A protein surface built mostly from β-strands poses an awkward chemical problem. Exposed backbone groups, greasy side chains and charges of both signs lie close together, and a binder has to make up for the water it displaces from each. Here the surface belongs to a bacterial MaoC-like domain-containing protein, and its partner is an 84-residue minibinder. All structures and outcomes below are computed predictions, with no affinity measurements behind them.

The target sequence: MTTKAHEAEPRYFSSLRLGEKHVSAGRTVTEADIVLFAGLSGDFNSLHTDDEWVRANTGYRRRIAHGLLVLAMSSGLRTPGLDQLHVLGFLNTERAMVAPTYPGDTLYVTQMITALRPSRSRPGAGIVTIEVETATQDGTVVQRGTDVLLVGGKDES

The starting binder: GKKLDERIYTFPLVNKKGIRLLKLRVIIEEDDLDPGYVLATLTLTMKRKSGKIITRDFKFTFPSIDEITEAQVKELASNLLDMN

Folding the sequences together gives this model.
């Protein structure tokens, strides 16, 4: 007897609850990630590239990851409760960069739904506001902020 | 928006890190963007295990003031405490 495999259905706007909290698995930030992001972004600031400059000019113990790299990684980290969300658009993001991220740190993202606003123009869809906290393995919060997403409804024909 | 209500709670909540909720203030206002919706600002005053007092604000938008129940607020506060 063969059990029929069920493809996971997208999670639609109507299934969301205010206050849902979801936590990702970890992702370790590597020196390779930082080098690749510098090349991609064009941001070769000494903060991200030069341990000697950092040691001489800052209170950091070595070079740090770009704040935008950490933001990008936080956006890509899967949280089991929201990783199937039927996202139609990424409308806004804000982040406070509250502590440095070093090579070798492992990032975890906590997402909490703080607003659910039905779309007036797209039946069944809505605008979802998500509070995002990104922390390292030691519990140090490195970024805090919000993401605003357009999420689809099941019956969008 | 226009202030509609203010509520204060002293739920006996503590998270796994030993951070204790001392006080939760909820200010409820009309939402400027959507008529009928309300904006709830939850202000958590917390005590770390070290004794340090911290305060953080979190904003939630509800479809009506009637949906802001004590049970809902307590659940939100518990989840928020776990974020600290």
């Amino acid at each position: 007897m063969t059990t029929k495999a069920h493809e996971a259905e997208p999670r639609y706007f109507s299934s969301l609850r205010l206050g849902e909290k979801h936590v990702s698995a970890g992702r370790t930030v590597t020196e390779a990630d930082i080098v690749l992001f510098a090349g991609l972004s064009g941001d070769f600031n000494s903060l991200h590239t030069d341990d000697e400059w950092v040691r001489a000019n800052t209170g950091y113990r070595r070079r740090i990851a770009h704040g935008l790299l950490v933001l990008a990684m936080s956006s890509g980290l899967r949280t089991p409760g929201l990783d199937q969300l039927h996202v139609l658009g990424f409308l806004n993001t804000e982040r406070a960069m509250v502590a440095p991220t070093y090579p070798g740190d492992t990032l975890y993202v906590t997402q909490m739904i703080t607003a659910l606003r039905p779309s007036r123009s797209r039946p069944g869809a809505g605008i979802v506001t998500i509070e995002v906290e990104t922390a390292t393995q030691d519990g140090t919060v490195v970024q805090r902020g919000t993401d605003v997403l357009l999420v689809g409804g099941k019956d969008e024909s | 928006g226009k202030k509609l209500d203010e509520r204060i709670y002293t739920f006996p909540l503590v998270n796994k890190k030993g951070i204790r909720l001392l006080k939760l203030r909820v200010i409820i206002e009309e939402d400027d963007l959507d008529p009928g919706y309300v904006l709830a600002t939850l202000t958590l005053t917390m005590k770390r295990k070290s004794g340090k007092i911290i305060t953080r604000d979190f904003k939630f938008t509800f479809p009506s003031i009637d949906e802001i129940t004590e049970a809902q607020v307590k659940e939100l506060a518990s989840n928020l405490l776990d974020m600290n």

At the start, the binder's fourth strand makes a backbone hydrogen bond with target Thr114, its first helix lies over target Met112, and a loop brings aspartates to target Arg117. Each design is built on the current lead, the best so far, and compared with it.

## Arginine at 37

What happens with arginine in place of Tyr37, in a binder loop? The design ranks about the same, and the starting sequence remains the current lead.

The tyrosine only grazes target Leu116 and Pro118. Arginine hydrogen-bonds to the Leu116 backbone but brings its positive charge near target Arg117, and binder Thr61 loses its packing against that residue. The gain and the costs may cancel.

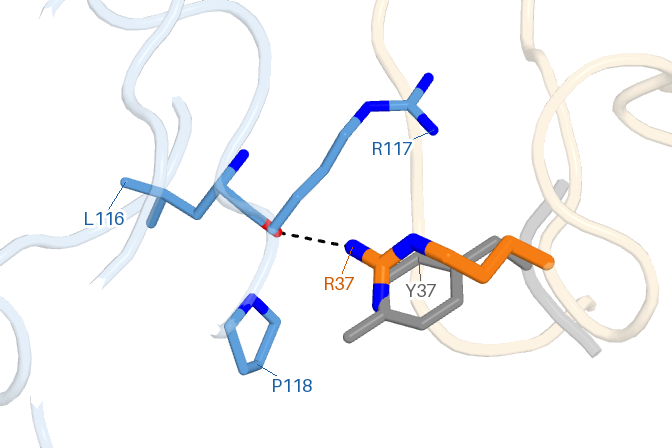
Arginine in place of Tyr37, with the old side chain in gray, the new one in orange, and target Leu116, Arg117 and Pro118 in blue. These views use one predicted model apiece and draw its polar contacts as dashes; the discussion ignores those that don't recur across predictions.

## Lysine at 83

How does the binder's first helix fare with lysine in place of Met83? Predicted affinity decreases, so methionine stays.

Met83 rests against target Thr110 and Met112. The lysine version cannot be placed reliably, leaving its contacts unknown, but a charged tip is plausibly a poor substitute for a nonpolar thioether on this patch.

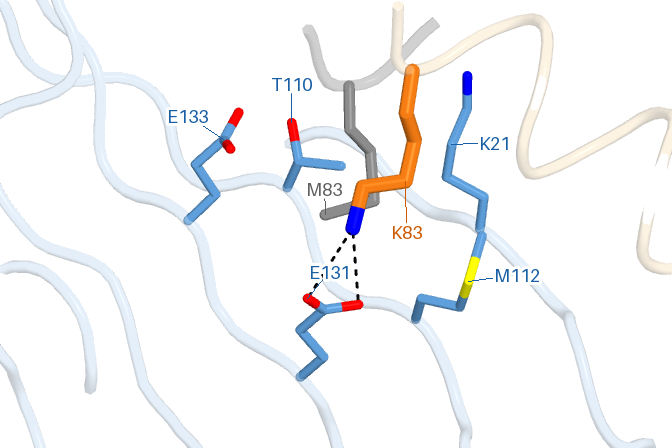
Lysine in place of Met83, with target Lys21, Thr110, Met112, Glu131 and Glu133.

## Threonine at 76

What about threonine in place of Leu76, on the same helix? The calculation strongly disfavors it, and the change is dropped.

Leu76 only brushes target Leu18 and Gly19, and the variant has no dependable pose, so the contacts do not explain a loss this large. Threonine is shorter, more polar and less comfortable in a helix, which could unsettle this part of the binder.

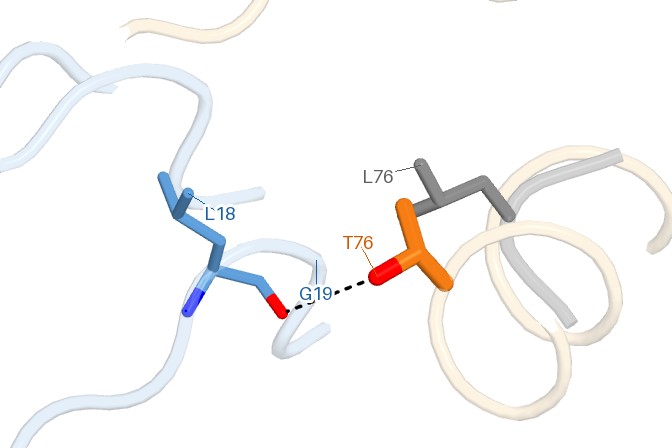
Threonine in place of Leu76, beside target Leu18 and Gly19.

## Lysine at 56

Does lysine in place of Arg56, on the binder's fourth strand, make a difference? It ranks worse, and arginine is kept.

Arg56 forms salt bridges with target Glu131 and Glu133, despite lying near the positive target Arg144. Where the lysine variant sits is uncertain. Since the charge is preserved, the loss may reflect arginine's longer reach and broad, hydrogen-bonding guanidinium group.

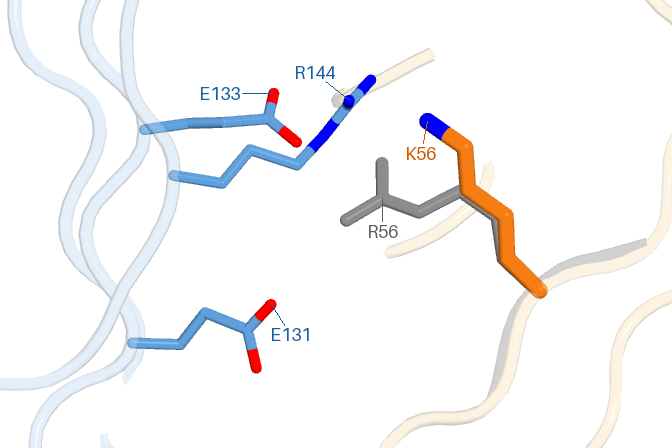
Lysine in place of Arg56, laid onto the earlier design's pose, with target Glu131, Glu133 and Arg144.

## Arginine at 59

And the reverse exchange further along the strand, arginine in place of Lys59? Predicted affinity is essentially unchanged, so the current lead stands.

Either side chain makes only glancing contact with target Thr114. Side chains alternate between the faces of a strand, and this one probably points away from any useful partner.

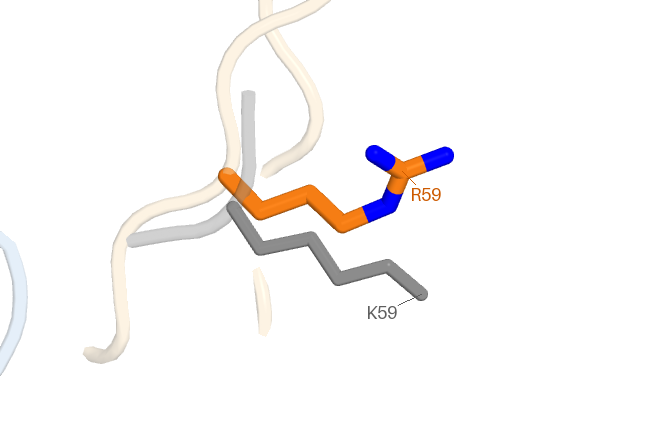
Arginine in place of Lys59, with no target residue close enough to be drawn.

## Histidine at 58

What does histidine in place of Phe58 do on this strand? The design ranks better and becomes the current lead.

Phenylalanine lies against target Glu131 without offering its carboxylate a polar partner. Histidine keeps that packing and adds a hydrogen bond to it. A ring that can donate a hydrogen bond seems the better neighbor for an acidic group.

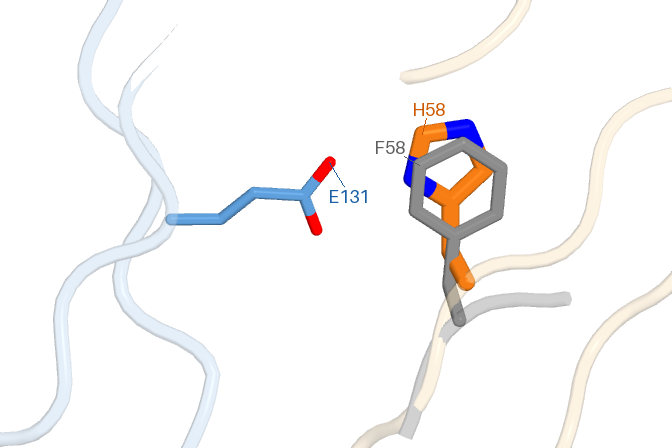
Histidine in place of Phe58, next to target Glu131.

## Alanine at 80

Back on the helix, what follows from alanine in place of Leu80? Predicted affinity increases sharply, and the change joins His58 in the current lead.

Leucine presses on target Met112, whereas alanine hardly reaches it. The gains appear nearby: binder Asp82 forms a salt bridge with target Lys21, and binder Met83 now also lies against target Glu131 and Val132. A likely reading is that the bulkier leucine props the helix away from the surface, while alanine lets it settle.

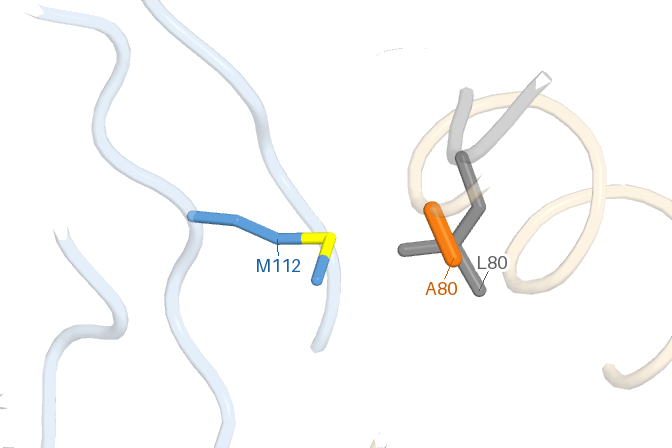
Alanine in place of Leu80, with target Met112.

## Aspartate at 60

How does the fourth strand respond to aspartate in place of Phe60? This change is predicted to destabilize the complex severely, and it is not kept.

The phenyl ring covers target Leu18, Met112 and Thr114, a largely nonpolar patch. No trustworthy pose emerges for the variant, but a short carboxylate would presumably leave that patch uncovered and be costly to strip of water.

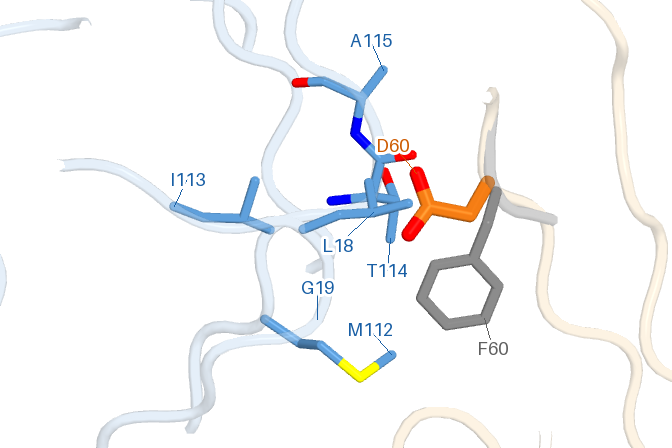
Aspartate in place of Phe60, laid onto the earlier design's pose, with target residues including Leu18, Met112 and Thr114.

## Valine at 61

One residue along, what is the effect of valine in place of Thr61? The calculation favors it, making this design the current lead.

Both residues make the backbone-to-backbone hydrogen bond with target Thr114 and sit against target Ala115 and Arg117. Valine, similar in shape but with a methyl for the hydroxyl, gives up threonine's hydrogen bond to Arg117. That bond may be worth less than nonpolar contact here, though the contacts alone do not establish why valine gains.

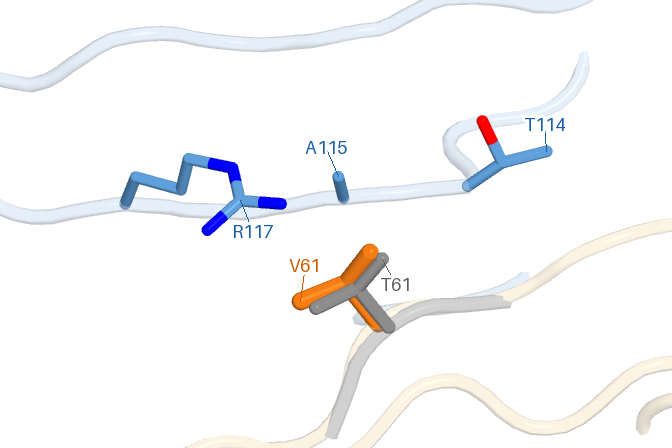
Valine in place of Thr61, with target Thr114, Ala115 and Arg117.

## Asparagine at 59

Does asparagine in place of Lys59, removing a charge from the strand, shift the prediction? The ranking hardly moves, and lysine stays.

Asparagine skims target Thr114 just as lysine does. With arginine also neutral, the side chain here appears to contribute little to the interface.

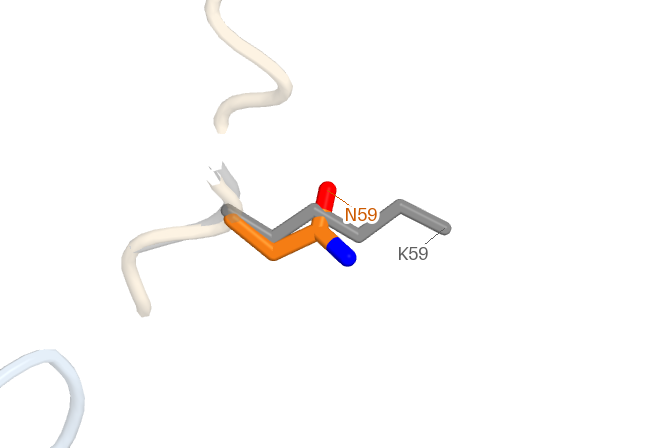
Asparagine in place of Lys59, with no target residue near enough to show.

## Phenylalanine at 76

What does the helix make of phenylalanine in place of Leu76? It is neither favored nor disfavored by the calculation, so leucine remains.

In the current lead, Leu76 rests on target Leu18. Phenylalanine keeps that contact and extends to target Gly19, while binder Lys17 gains a hydrogen bond to the backbone of target Gly139. These additions bring no clear benefit. Taken with threonine, the result suggests that a sizable hydrophobic side chain matters more than its exact shape.

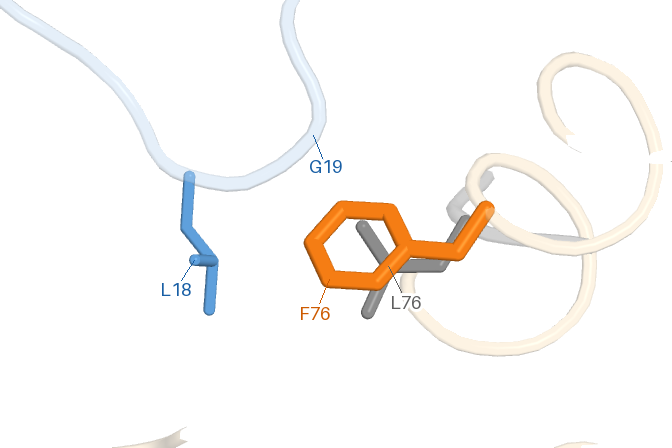
Phenylalanine in place of Leu76, beside target Leu18 and Gly19.

## Tyrosine at 34

How does tyrosine in place of Asp34, in the binder's acidic loop, compare? It ranks far worse and is set aside.

Asp34 forms salt bridges with target Arg117 and Arg120. Tyrosine instead leans on target Arg117 and Pro118 and hydrogen-bonds to the proline's backbone. Those contacts apparently cannot replace a negative charge beside the arginines.

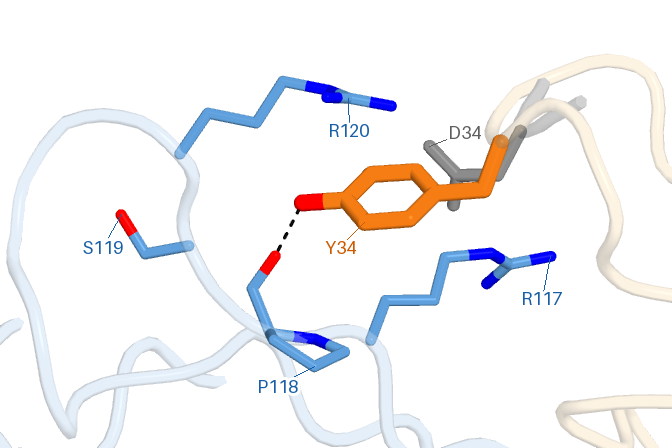
Tyrosine in place of Asp34, with target Arg117, Pro118, Ser119 and Arg120.

## Tyrosine at 79

What comes of tyrosine in place of Asn79, on the helix? Predicted affinity decreases steeply, and the current lead keeps its asparagine.

Asn79 hydrogen-bonds to the backbone of target Gly19 and lies against target Lys21. Tyrosine touches both residues but loses the hydrogen bond. The compact amide probably has the length and geometry to meet that backbone, which a large ring cannot reproduce.

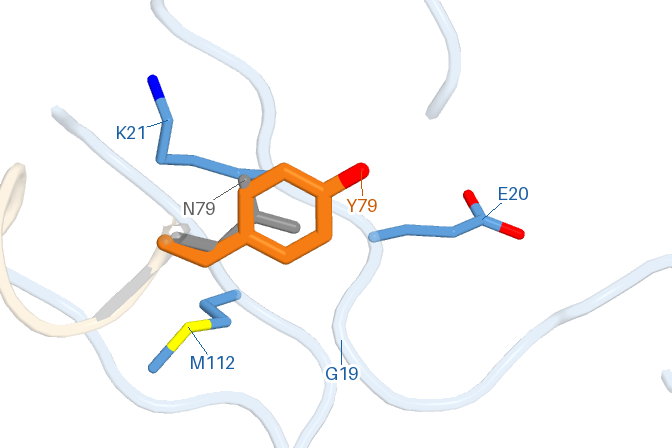
Tyrosine in place of Asn79, with target Gly19, Glu20, Lys21 and Met112.

## Glycine at 72

Earlier in the helix, does glycine in place of Gln72 matter? The design ranks about level with the current lead, which is retained.

Glutamine only just reaches target Leu18, and glycine has no consistent contact with the target. Glycine often loosens a helix, but no net penalty shows here, and there seems to be little contact to lose.

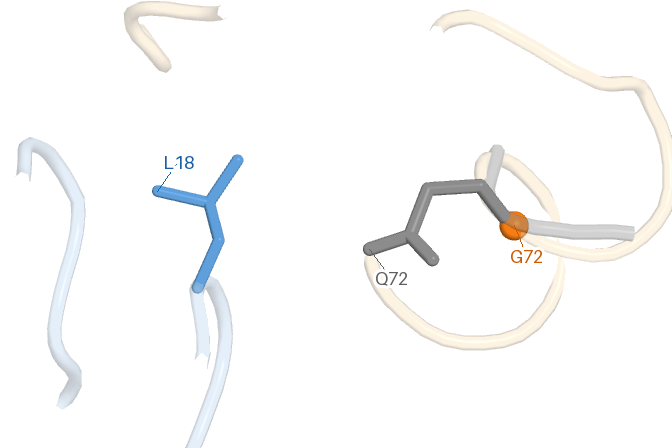
Glycine in place of Gln72, near target Leu18.

## Tyrosine at 83

Where does tyrosine in place of Met83 leave the design? It is predicted to destabilize the complex greatly, so methionine is retained.

From the helix, Met83 now nestles among target Thr110, Met112, Glu131, Val132 and Glu133, and its backbone hydrogen-bonds to target Arg144. Tyrosine keeps much of that packing, reaches target Lys21 and hydrogen-bonds to the backbones of Thr110 and Glu131, but loses the Val132 contact and the Arg144 bond. As lysine also ranks worse, this spot seems to suit a side chain that is both flexible and nonpolar.

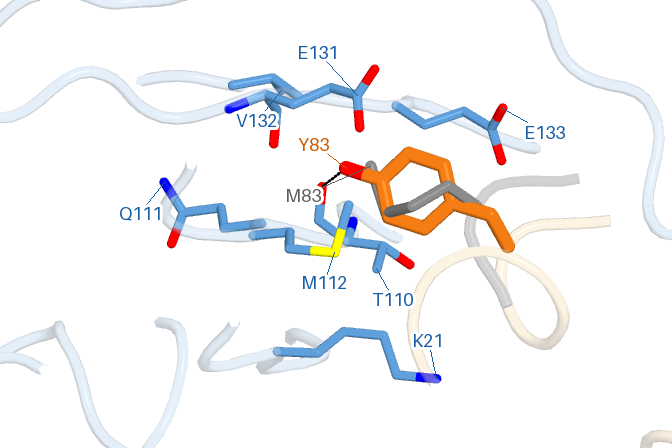
Tyrosine in place of Met83, with target residues including Lys21, Thr110, Met112, Glu131, Val132 and Glu133.

## The resulting design

The best design overall carries histidine in place of Phe58, valine in place of Thr61 and alanine in place of Leu80. It ranks far better than the start, and its interface is predicted with confidence.

Its sequence: GKKLDERIYTFPLVNKKGIRLLKLRVIIEEDDLDPGYVLATLTLTMKRKSGKIITRDHKFVFPSIDEITEAQVKELASNALDMN

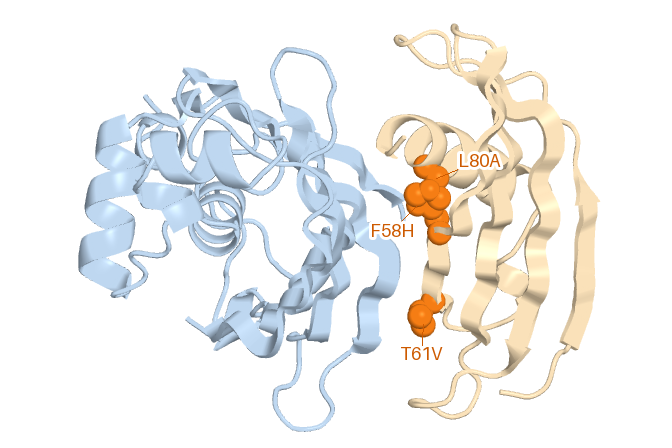
The whole final complex, with the target in pale blue, the binder in pale orange and the side chains that differ from the start as orange spheres.

## What this target wants

Along the binder's fourth strand, the predictions favor a hydrogen-bonding ring at 58 for target Glu131, a hydrophobic ring at 60 over target Leu18 and Met112, and a nonpolar, β-branched residue at 61, whose backbone pairs with target Thr114. Arginine is preferred to lysine at 56, although in the final model it lies against target Arg144 without its original salt bridges.

On the helix, they favor a sizable hydrophobic residue at 76, a compact amide at 79 for the backbone of target Gly19, and flexible methionine at 83. A small residue at 80 appears to let binder Asp82 and Met83 engage more fully. In the loop, Asp34 supplies negative charge for target Arg117 and Arg120. Binder positions 37, 59 and 72 tolerate the changes tried.

The predictions argue against charge at 60 or 83, threonine at 76, bulk at 80, and tyrosine at 34, 79 or 83, where new contacts come at the cost of a salt bridge, a hydrogen bond or a close fit.